# Designing a minibinder against a GyrI-like protein

The target is a GyrI-like domain-containing protein from Paenibacillus.

Target sequence: MNYRIETKESFQVFGIERVFQTSGDGDGPTTPGGLWQQCHANGEVERLATNAGELPVYLSKDLYKVHAVCSYRKTEKDTFPYMLCSFKSDSSKTEGYSEITIPSHTWAIFPSELFTWDQFNDSIESLYHRFYSEWLPTAGYEQVDGMEFEVYGGRDGLNYVELWFAVRKTS

Starting binder sequence: MDEYEKVKEEFKKNMDKYEEKALEAAEENGYDEEVAYLSLMQMYASVMRMAERGLAKQAEKQLKQYL

The predicted pose of the binder on its target:
């Protein structure tokens, strides 16, 4: 089973936040997927990627510029916060974006295999299954607040995704 | 079959329709096919996250809204 545990110091992300209802109700994009579609279509993902500047030195150079984080702060009952986000560096232009500080955490990181885009669904499904159904029940860790990153990258002309889950040791 | 497996099966069964919708949106809005697949993957990740958290009915609703 391919995963890693990393303790990361606090860092900042910034981007486009939406608070969604877990019911999927509301006006406009009512889901994270709808937000991604809208922001790709109107050029906001490309603009955020440009404003991100250089990746922070503590991150892999293989990463793309725009990612996602959810459940990083408290919101109203039956809602969750979701942000299309970039990692903040000294070169980032953050004006007009939401900006948050991610506290120091231990992270369980589940990377995919390299894939072509037409194979992404099996890759994503595999990562969620490995974390929730295979690893977490016996790992001796518990999830912290349900906070999760979707981190995207590319290598050798192929793509990958990492899911980062905030965890804490139970014993 | 539990609710999580129903959501997974719904997506896989209709993958051609979701892919067609994503590619149509890319063509209409002038962005690359790879961006269309990235957007679709991000939608599916949201669906799977909800399903894994016991929100399978909401996940099914999101799938239906996408089409």
């Amino acid at each position: 089973m391919n995963y890693r545990i990393e303790t990361k110091e606090s860092f900042q992300v910034f981007g486009i936040e939406r608070v969604f209802q877990t019911s999927g109700d509301g006006d406009g994009p009512t889901t994270p997927g709808g937000l991604w579609q809208q922001c790709h279509a109107n050029g906001e993902v490309e603009r955020l990627a440009t404003n991100a500047g250089e990746l922070p030195v503590y991150l892999s150079k293989d990463l793309y510029k725009v990612h996602a984080v959810c459940s990083y702060r408290k919101t109203e009952k039956d809602t969750f916060p979701y942000m299309l986000c970039s990692f903040k560096s000294d070169s980032s232009k953050t004006e007009g974006y939401s900006e948050i500080t991610i506290p120091s955490h231990t992270w369980a990181i589940f990377p995919s295999e390299l894939f072509t885009w037409d194979q992404f669904n099996d890759s994503i499904e595999s990562l969620y299954h490995r974390f929730y159904s295979e690893w977490l029940p016996t790992a001796g860790y518990e999830q912290v607040d349900g906070m999760e990153f979707e981190v995207y990258g590319g290598r050798d002309g192929l793509n990958y995704v990492e899911l980062w889950f905030a965890v804490r040791k139970t014993s | 079959m539990d609710e999580y497996e129903k959501v997974k099966e719904e997506f896989k069964k209709n993958m051609d329709k979701y892919e067609e919708k994503a590619l149509e949106a890319a063509e209409e809005n002038g962005y690359d096919e790879e961006v269309a697949y990235l957007s679709l993957m991000q939608m599916y990740a949201s669906v799977m996250r909800m399903a894994e958290r016991g929100l399978a009915k909401q996940a099914e609703k999101q799938l239906k809204q996408y089409l």

All structures and binding outcomes here are computed predictions, and none comes from an experiment.

## Helix 2 and the target's aromatic residues

Trial 1 makes two substitutions in the starting binder, Q42→G and M50→L, both in helix 2. Q42 rests against target W36 and Y152, while M50 grazes target T22. When modeled, the pair appears to enhance binding greatly. G42 only brushes target W36, E150 and Y152, and L50 still grazes target T22. Elsewhere, binder M15 shifts from target F120 to W117, and the backbone of binder A22 gains a hydrogen bond to target H40. Removing the glutamine side chain may let the helix settle more comfortably, though neither substitution is tested alone. This variant becomes the current lead.

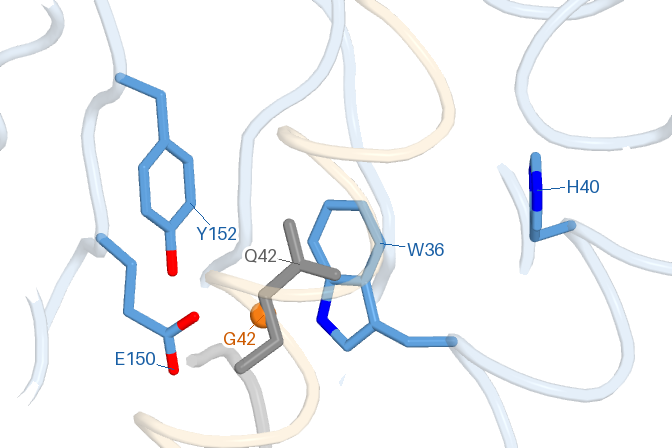
Binder Q42→G near target W36, H40, E150 and Y152, with the old side chain gray, the new one orange and target residues blue. Here and below, any dashes link polar atoms that lie close in one sampled model; a bond that most other predictions lack is treated as absent in the text.

Trial 2 introduces M41→I in helix 2, where methionine nestles among target F115, W117, F120, Y152 and N159. With this substitution, the binder is predicted to bind far less avidly than the current lead. No reliable bound arrangement emerges, so the new contacts are unknown. Isoleucine branches close to the backbone and probably fits this largely aromatic pocket less well than flexible methionine.

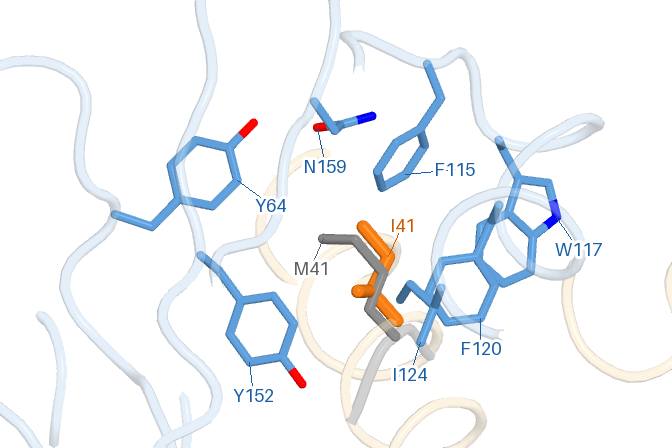
Binder M41→I among target F115, W117, F120 and Y152.

## The flanking helices and the start of helix 2

Trial 3 combines M15→Y in helix 1 with D32→H in the following loop. M15 lies against target W117 and D118, and D32 skims target E46. Engineered into the current lead, the pair loosens predicted binding sharply. Y15 contacts target F120 instead, H32 still skims target E46, and binder L40 loses target W117. The bulky ring may disturb the packing around that tryptophan, although the histidine could also contribute.

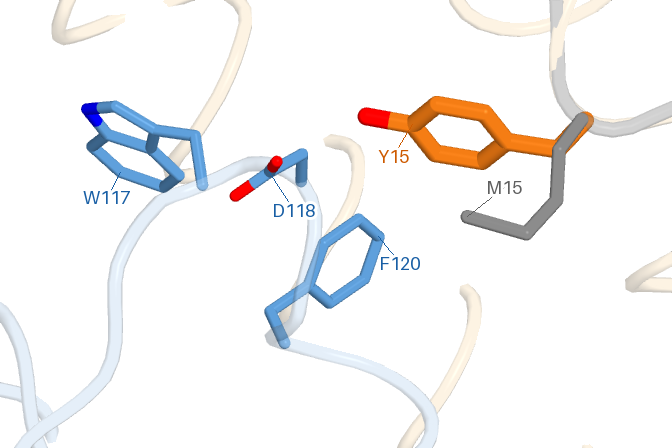
Binder M15→Y beside target W117, D118 and F120.

Trial 4 makes Y66→E in helix 3. The tyrosine covers target G33, and its backbone hydrogen-bonds to target Q37. For this variant, we would expect weaker binding than the current lead's. E66 retains only a glancing contact with target Q37. A flat ring can lie against the exposed backbone at a glycine, which a charged glutamate is probably less suited to do.

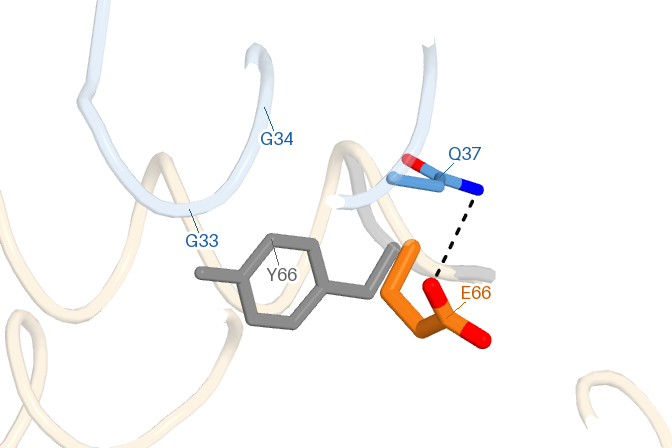
Binder Y66→E beside target G33, G34 and Q37.

Trial 5 tests E34→W near the start of helix 2, where glutamate leans on target Y64. The modeled substitution appears to impair binding. W34 meets the same tyrosine, and the binder even gains contacts elsewhere, including a hydrogen bond from its E52 to target S133. The contacts do not explain the decline.

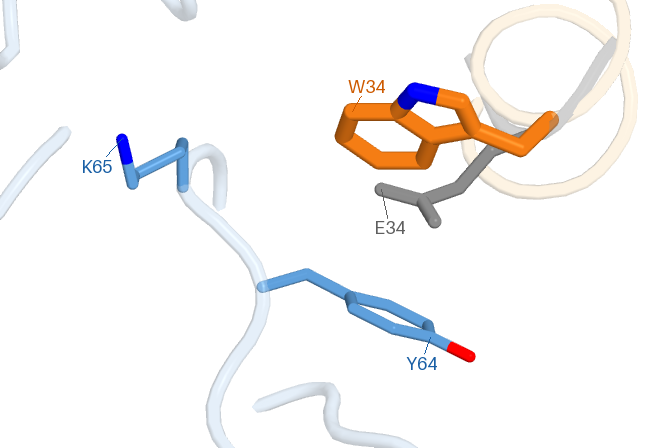
Binder E34→W next to target Y64 and K65.

Trial 6 pairs the reversion G42→Q with Y66→F. G42 lightly touches target W36, E150 and Y152, while Y66 meets target G33 and Q37. With both substitutions, the binder may well bind far less avidly, according to the prediction. The complex cannot be modeled with confidence. Renewed crowding at binder position 42 would agree with trial 1, but the loss of the tyrosine hydroxyl may matter too.

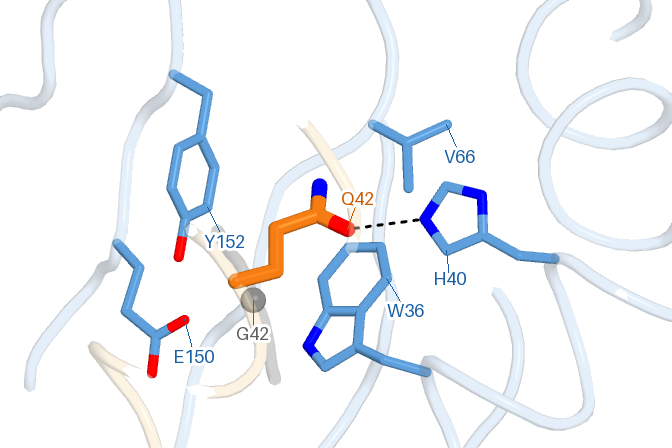
Binder G42→Q near target W36, H40, E150 and Y152.

Trial 7 combines A25→Y in helix 1 with M41→I. A25 grazes target H40 and A41, and M41 occupies the aromatic pocket. Built into the current lead, these substitutions loosen predicted binding. Y25 presses against target H40 and A41, while I41 contacts target F115, W117, F120, I124 and Y152. The decline is smaller than with M41→I alone, so the tyrosine may partly offset a poorly fitting isoleucine. The design from trial 1 remains the current lead.

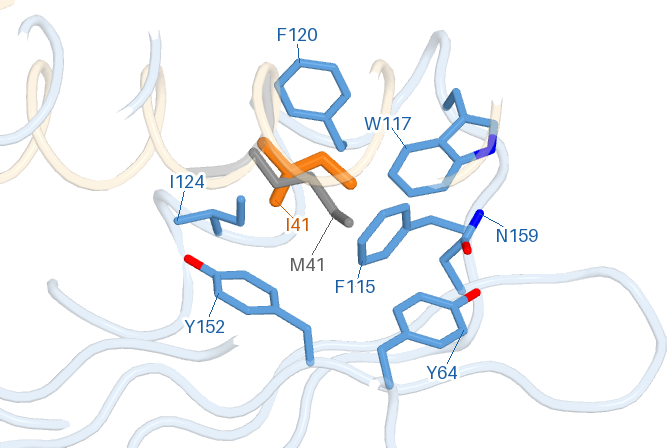
Binder M41→I surrounded by target F115, W117, F120, I124 and Y152.

## Around target E125, G33 and W117

Trial 8 makes E5→D in helix 1 and Q62→E in helix 3. E5 sits near the like charge of target E125, and Q62 touches and hydrogen-bonds to target T31. We would expect this variant to bind more strongly than the current lead. D5 has no persistent target contact, while E62 keeps target T31 and adds a hydrogen bond to the backbone of target G33. The shorter aspartate may ease repulsion, and glutamate should suit the free backbone NH groups at the start of a target helix. Either could account for the gain, and both are carried forward.

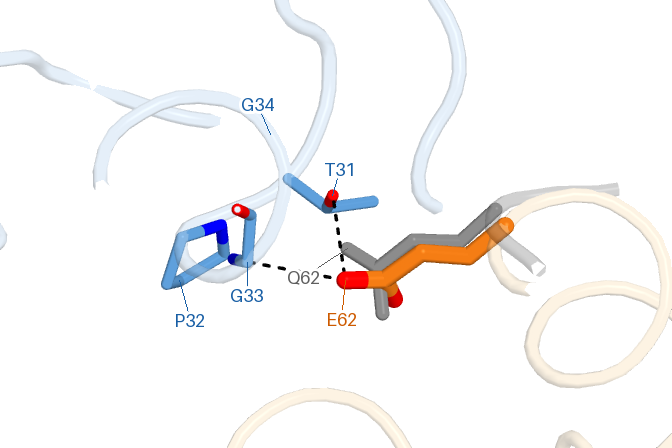
Binder Q62→E beside target T31, P32, G33 and G34.

Trial 9 tests M15→Q, replacing the methionine that lies against target W117 and D118. As modeled, the change appears to impair binding. Q15 forms a hydrogen bond to the backbone of target W117 but gives up the packing. A polar bond seems a poor exchange for nonpolar contact here.

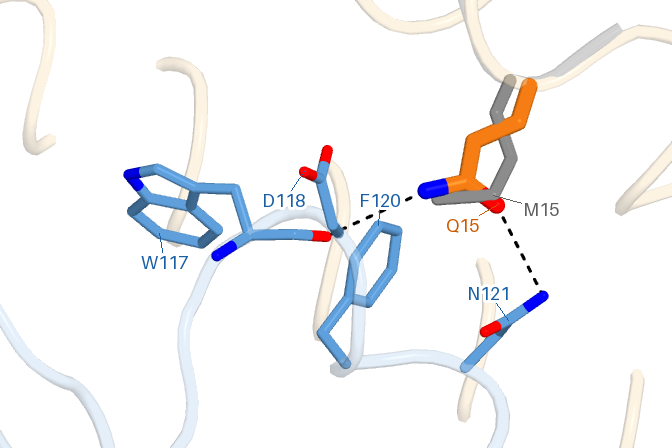
Binder M15→Q near target W117, D118, F120 and N121.

Trial 10 makes Y4→F, removing the hydroxyl from a helix 1 residue that rests on target E125. With phenylalanine, the binder is predicted to bind more avidly. F4 scarcely reaches target E125, but binder K12 gains a salt bridge to that glutamate. Binder S39 and L40 pick up target W36 and F120, respectively, while binder M15 and E19 lose target W117. The benefit may therefore come indirectly, through a shift in how the helices sit. F4 joins the current lead.

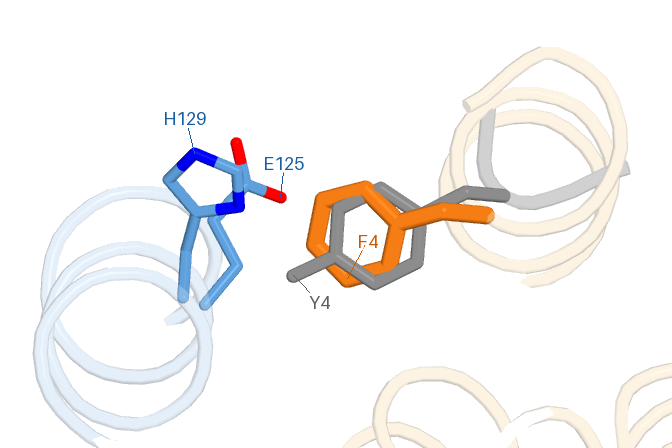
Binder Y4→F next to target E125 and H129.

## Along helix 2 and its neighbors

Trial 11 introduces Y37→R and R49→V in helix 2. Y37 lies on target W117. R49 touches and hydrogen-bonds to target Y128 and forms salt bridges with target E148 and E150. Engineered into the current lead, the pair tightens predicted binding. R37 still lies on target W117, which binder M15 and E19 now regain. V49 only brushes its surroundings, including target F80, Y82 and Y128. The lost salt bridges may not have repaid the cost of burying a large charged group, but the two substitutions cannot be judged separately. Both are carried forward.

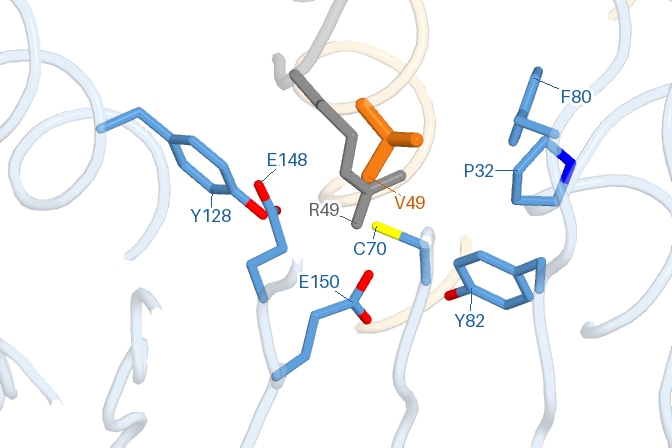
Binder R49→V among target F80, Y82, Y128, E148 and E150.

Trial 12 combines M15→Q with Q58→K in helix 3. M15 now contacts target W117 and F120, and Q58 hydrogen-bonds to the backbone of target T22. For this variant, we would expect much weaker binding than the current lead's. Q15 trades its aromatic partners for a hydrogen bond to target N121, while K58 reaches the backbone of target Q21, G24 and T30. Given trial 9, losing the methionine is the likelier cause.

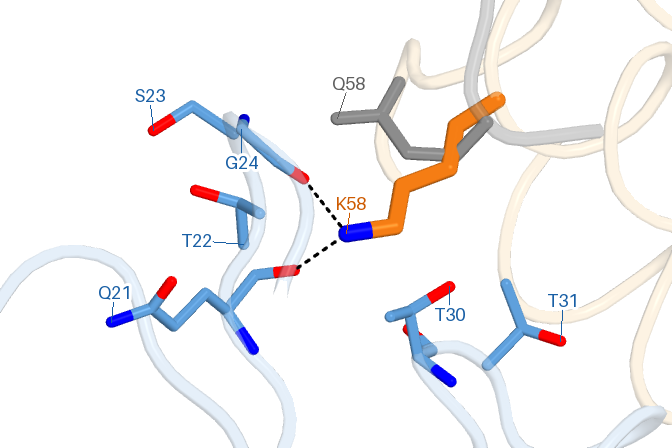
Binder Q58→K near target Q21, T22, G24, T30 and T31.

Trial 13 makes V35→I and M48→L in helix 2. V35 sits against target V45 and E46, and M48 against target E125 and Y128. The modeled pair appears to impair binding. Both new residues keep those partners, and L48 adds target I124. However, binder M41 loses target I124 and binder M15 loses target F120, suggesting that the branched leucine may disrupt nearby packing.

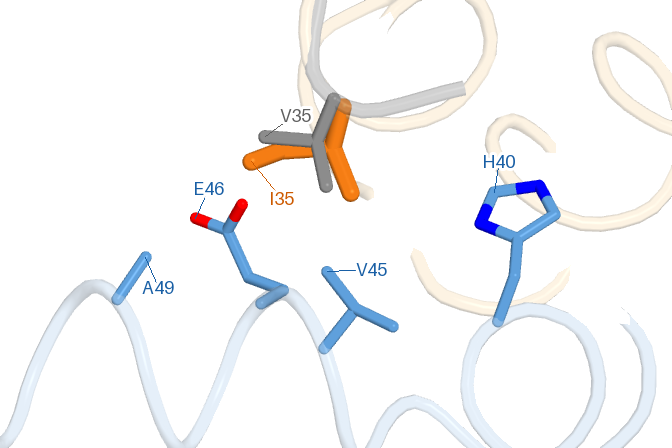
Binder V35→I beside target H40, V45, E46 and A49.

Trial 14 replaces two helix 2 arginines through R37→M and R53→N. R37 contacts target W117, while R53 rests on target F80 and hydrogen-bonds to target S71. With these changes, the modeled binder may well bind far less avidly. M37 keeps the tryptophan contact, but N53 has no lasting partner. Asparagine is probably too short to span the gap, although removing positive charge at either position could also hurt near an acidic surface.

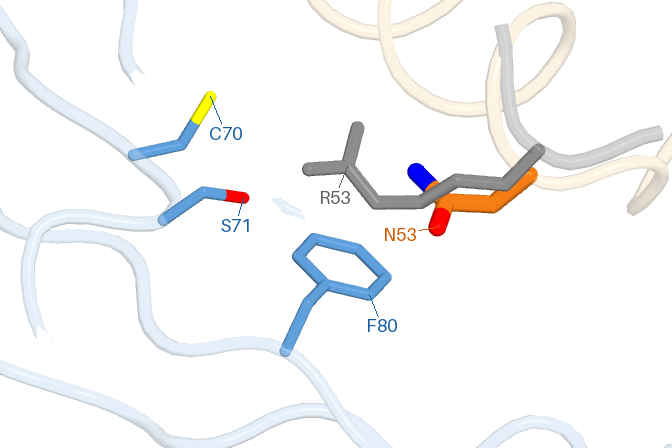
Binder R53→N near target C70, S71 and F80.

## Polar edges and the center of the interface

Trial 15 pairs K8→N in helix 1 with E62→T. K8 forms a salt bridge with target E125, and E62 hydrogen-bonds to target T31 and the backbone of target G33 and G34. Introduced into the current lead, the pair loosens predicted binding greatly. N8 hydrogen-bonds to target N121, D122 and E125, but neither it nor binder K12 now forms a salt bridge with that glutamate. T62 keeps the bond to target T31 and loses those to the backbone. Both sites plausibly prefer long, charged side chains, though their shares of the loss are unknown.

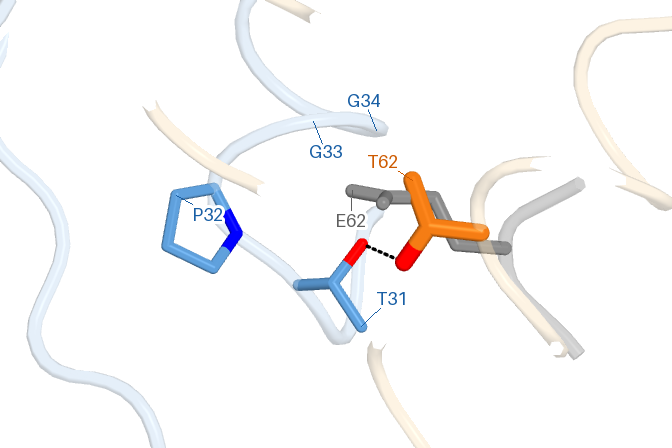
Binder E62→T beside target T31, P32, G33 and G34.

Trial 16 tests V35→I alone, at the valine touching target V45 and E46. Here we would expect binding about on par with the current lead's. I35 keeps the same partners, so the extra methyl group seems tolerated. This points to M48→L, alone or in combination, as the liability in trial 13. The current lead retains valine.

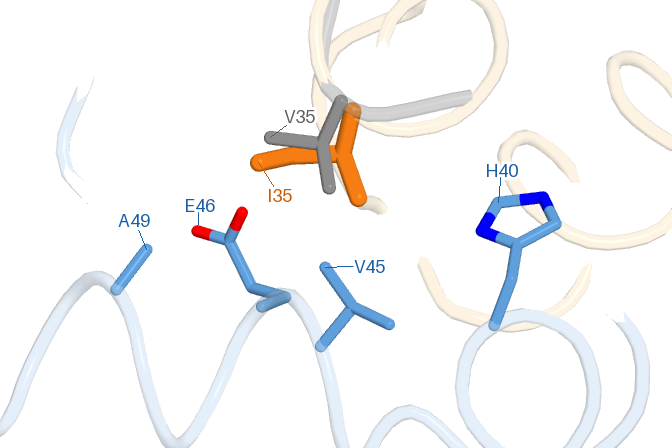
Binder V35→I with target V45 and E46 nearby.

Trial 17 makes A22→L in helix 1 and L38→Q in helix 2. The A22 backbone hydrogen-bonds to target H40, and L38 nestles against target W36, V66 and Y152. When modeled, the pair appears to leave binding essentially unaffected. L22 adds packing against target H40, while Q38 keeps the leucine's partners, adds target Y64 and hydrogen-bonds to the backbone of target V66. These gains may merely balance the cost of burying an amide. Neither substitution is kept.

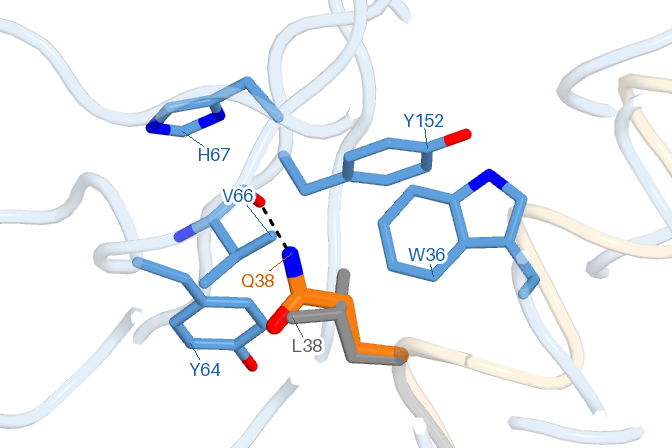
Binder L38→Q among target W36, Y64, V66 and Y152.

Trial 18 tests Q58→K alone, replacing the glutamine bonded to the backbone of target T22. With lysine, the binder is predicted to bind much as before. K58 lies along target T22 and S23 and hydrogen-bonds to the backbone of target G24 and T30. This loop seems to accept either side chain, which further implicates M15→Q in trial 12. The current lead is unchanged.

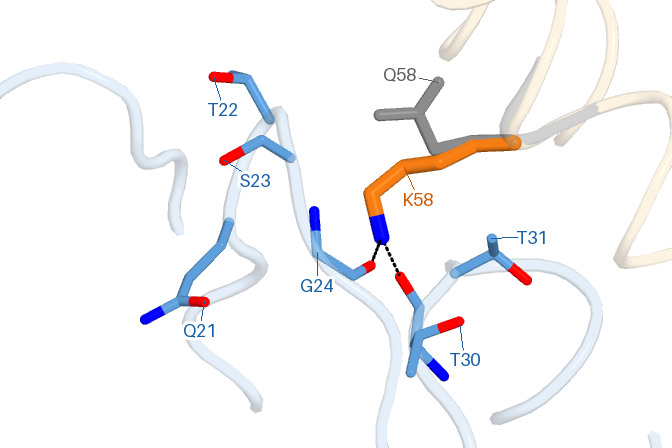
Binder Q58→K alongside target T22, S23, G24 and T30.

Trial 19 combines E34→D and S46→R in helix 2. E34 grazes target Y64, while S46 sits against target P32 and hydrogen-bonds to the backbone of target G33. Engineered into the current lead, the pair loosens predicted binding severely. No dependable placement of the binder emerges. Arginine may be too large for the space that serine occupies, but an effect of the aspartate cannot be excluded.

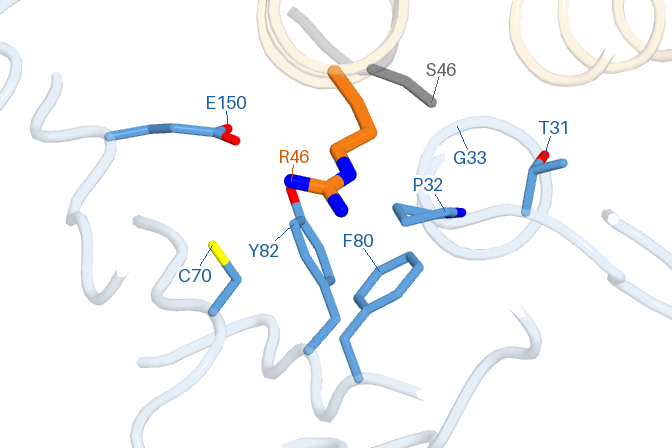
Binder S46→R near target P32, G33, F80, Y82 and E150.

## The interface as a whole

The best design overall comes from trial 11 and carries Y4→F, E5→D, Y37→R, Q42→G, R49→V, M50→L and Q62→E. It is predicted to bind far better than the starting binder, and its interface is modeled with confidence.

Final binder sequence: MDEFDKVKEEFKKNMDKYEEKALEAAEENGYDEEVARLSLMGMYASVMVLAERGLAKQAEKELKQYL

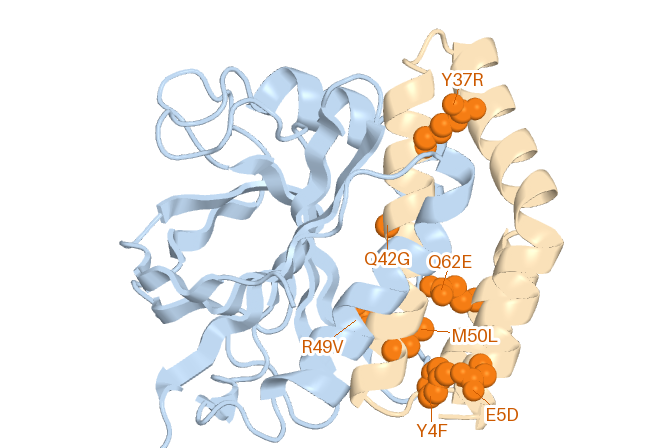
The final complex, with the target pale blue, the binder pale orange and side chains that differ from the start shown as orange spheres.

The predictions favor flexible, nonpolar side chains against this target's aromatic residues. Binder M41 fills the pocket formed by target F115, W117, F120, I124 and Y152, binder M15 covers target W117 and F120, and binder M48 meets target Y128. They also favor compact residues at binder positions 42, 46 and 49, although that evidence comes from paired substitutions.

Around this core, the favored designs place binder K8 and K12 by target E125, with phenylalanine at position 4 and a short aspartate at position 5. Binder R53 reaches target S71 and F80, binder E62 bonds to the backbone of target G33 and G34, and the ring of binder Y66 covers target G33. Binder positions 22, 35, 38 and 58 appear to allow some variation.

The predictions argue against isoleucine at binder position 41, glutamine at 15, tryptophan at 34 and glutamate at 66. More tentatively, they disfavor bulk at 42 or 46, tyrosine at 15, leucine at 48, and short neutral replacements at 8, 53 or 62. Added contacts alone are a poor guide, since the predictions seem to favor side chains that fit without disturbing their neighbors.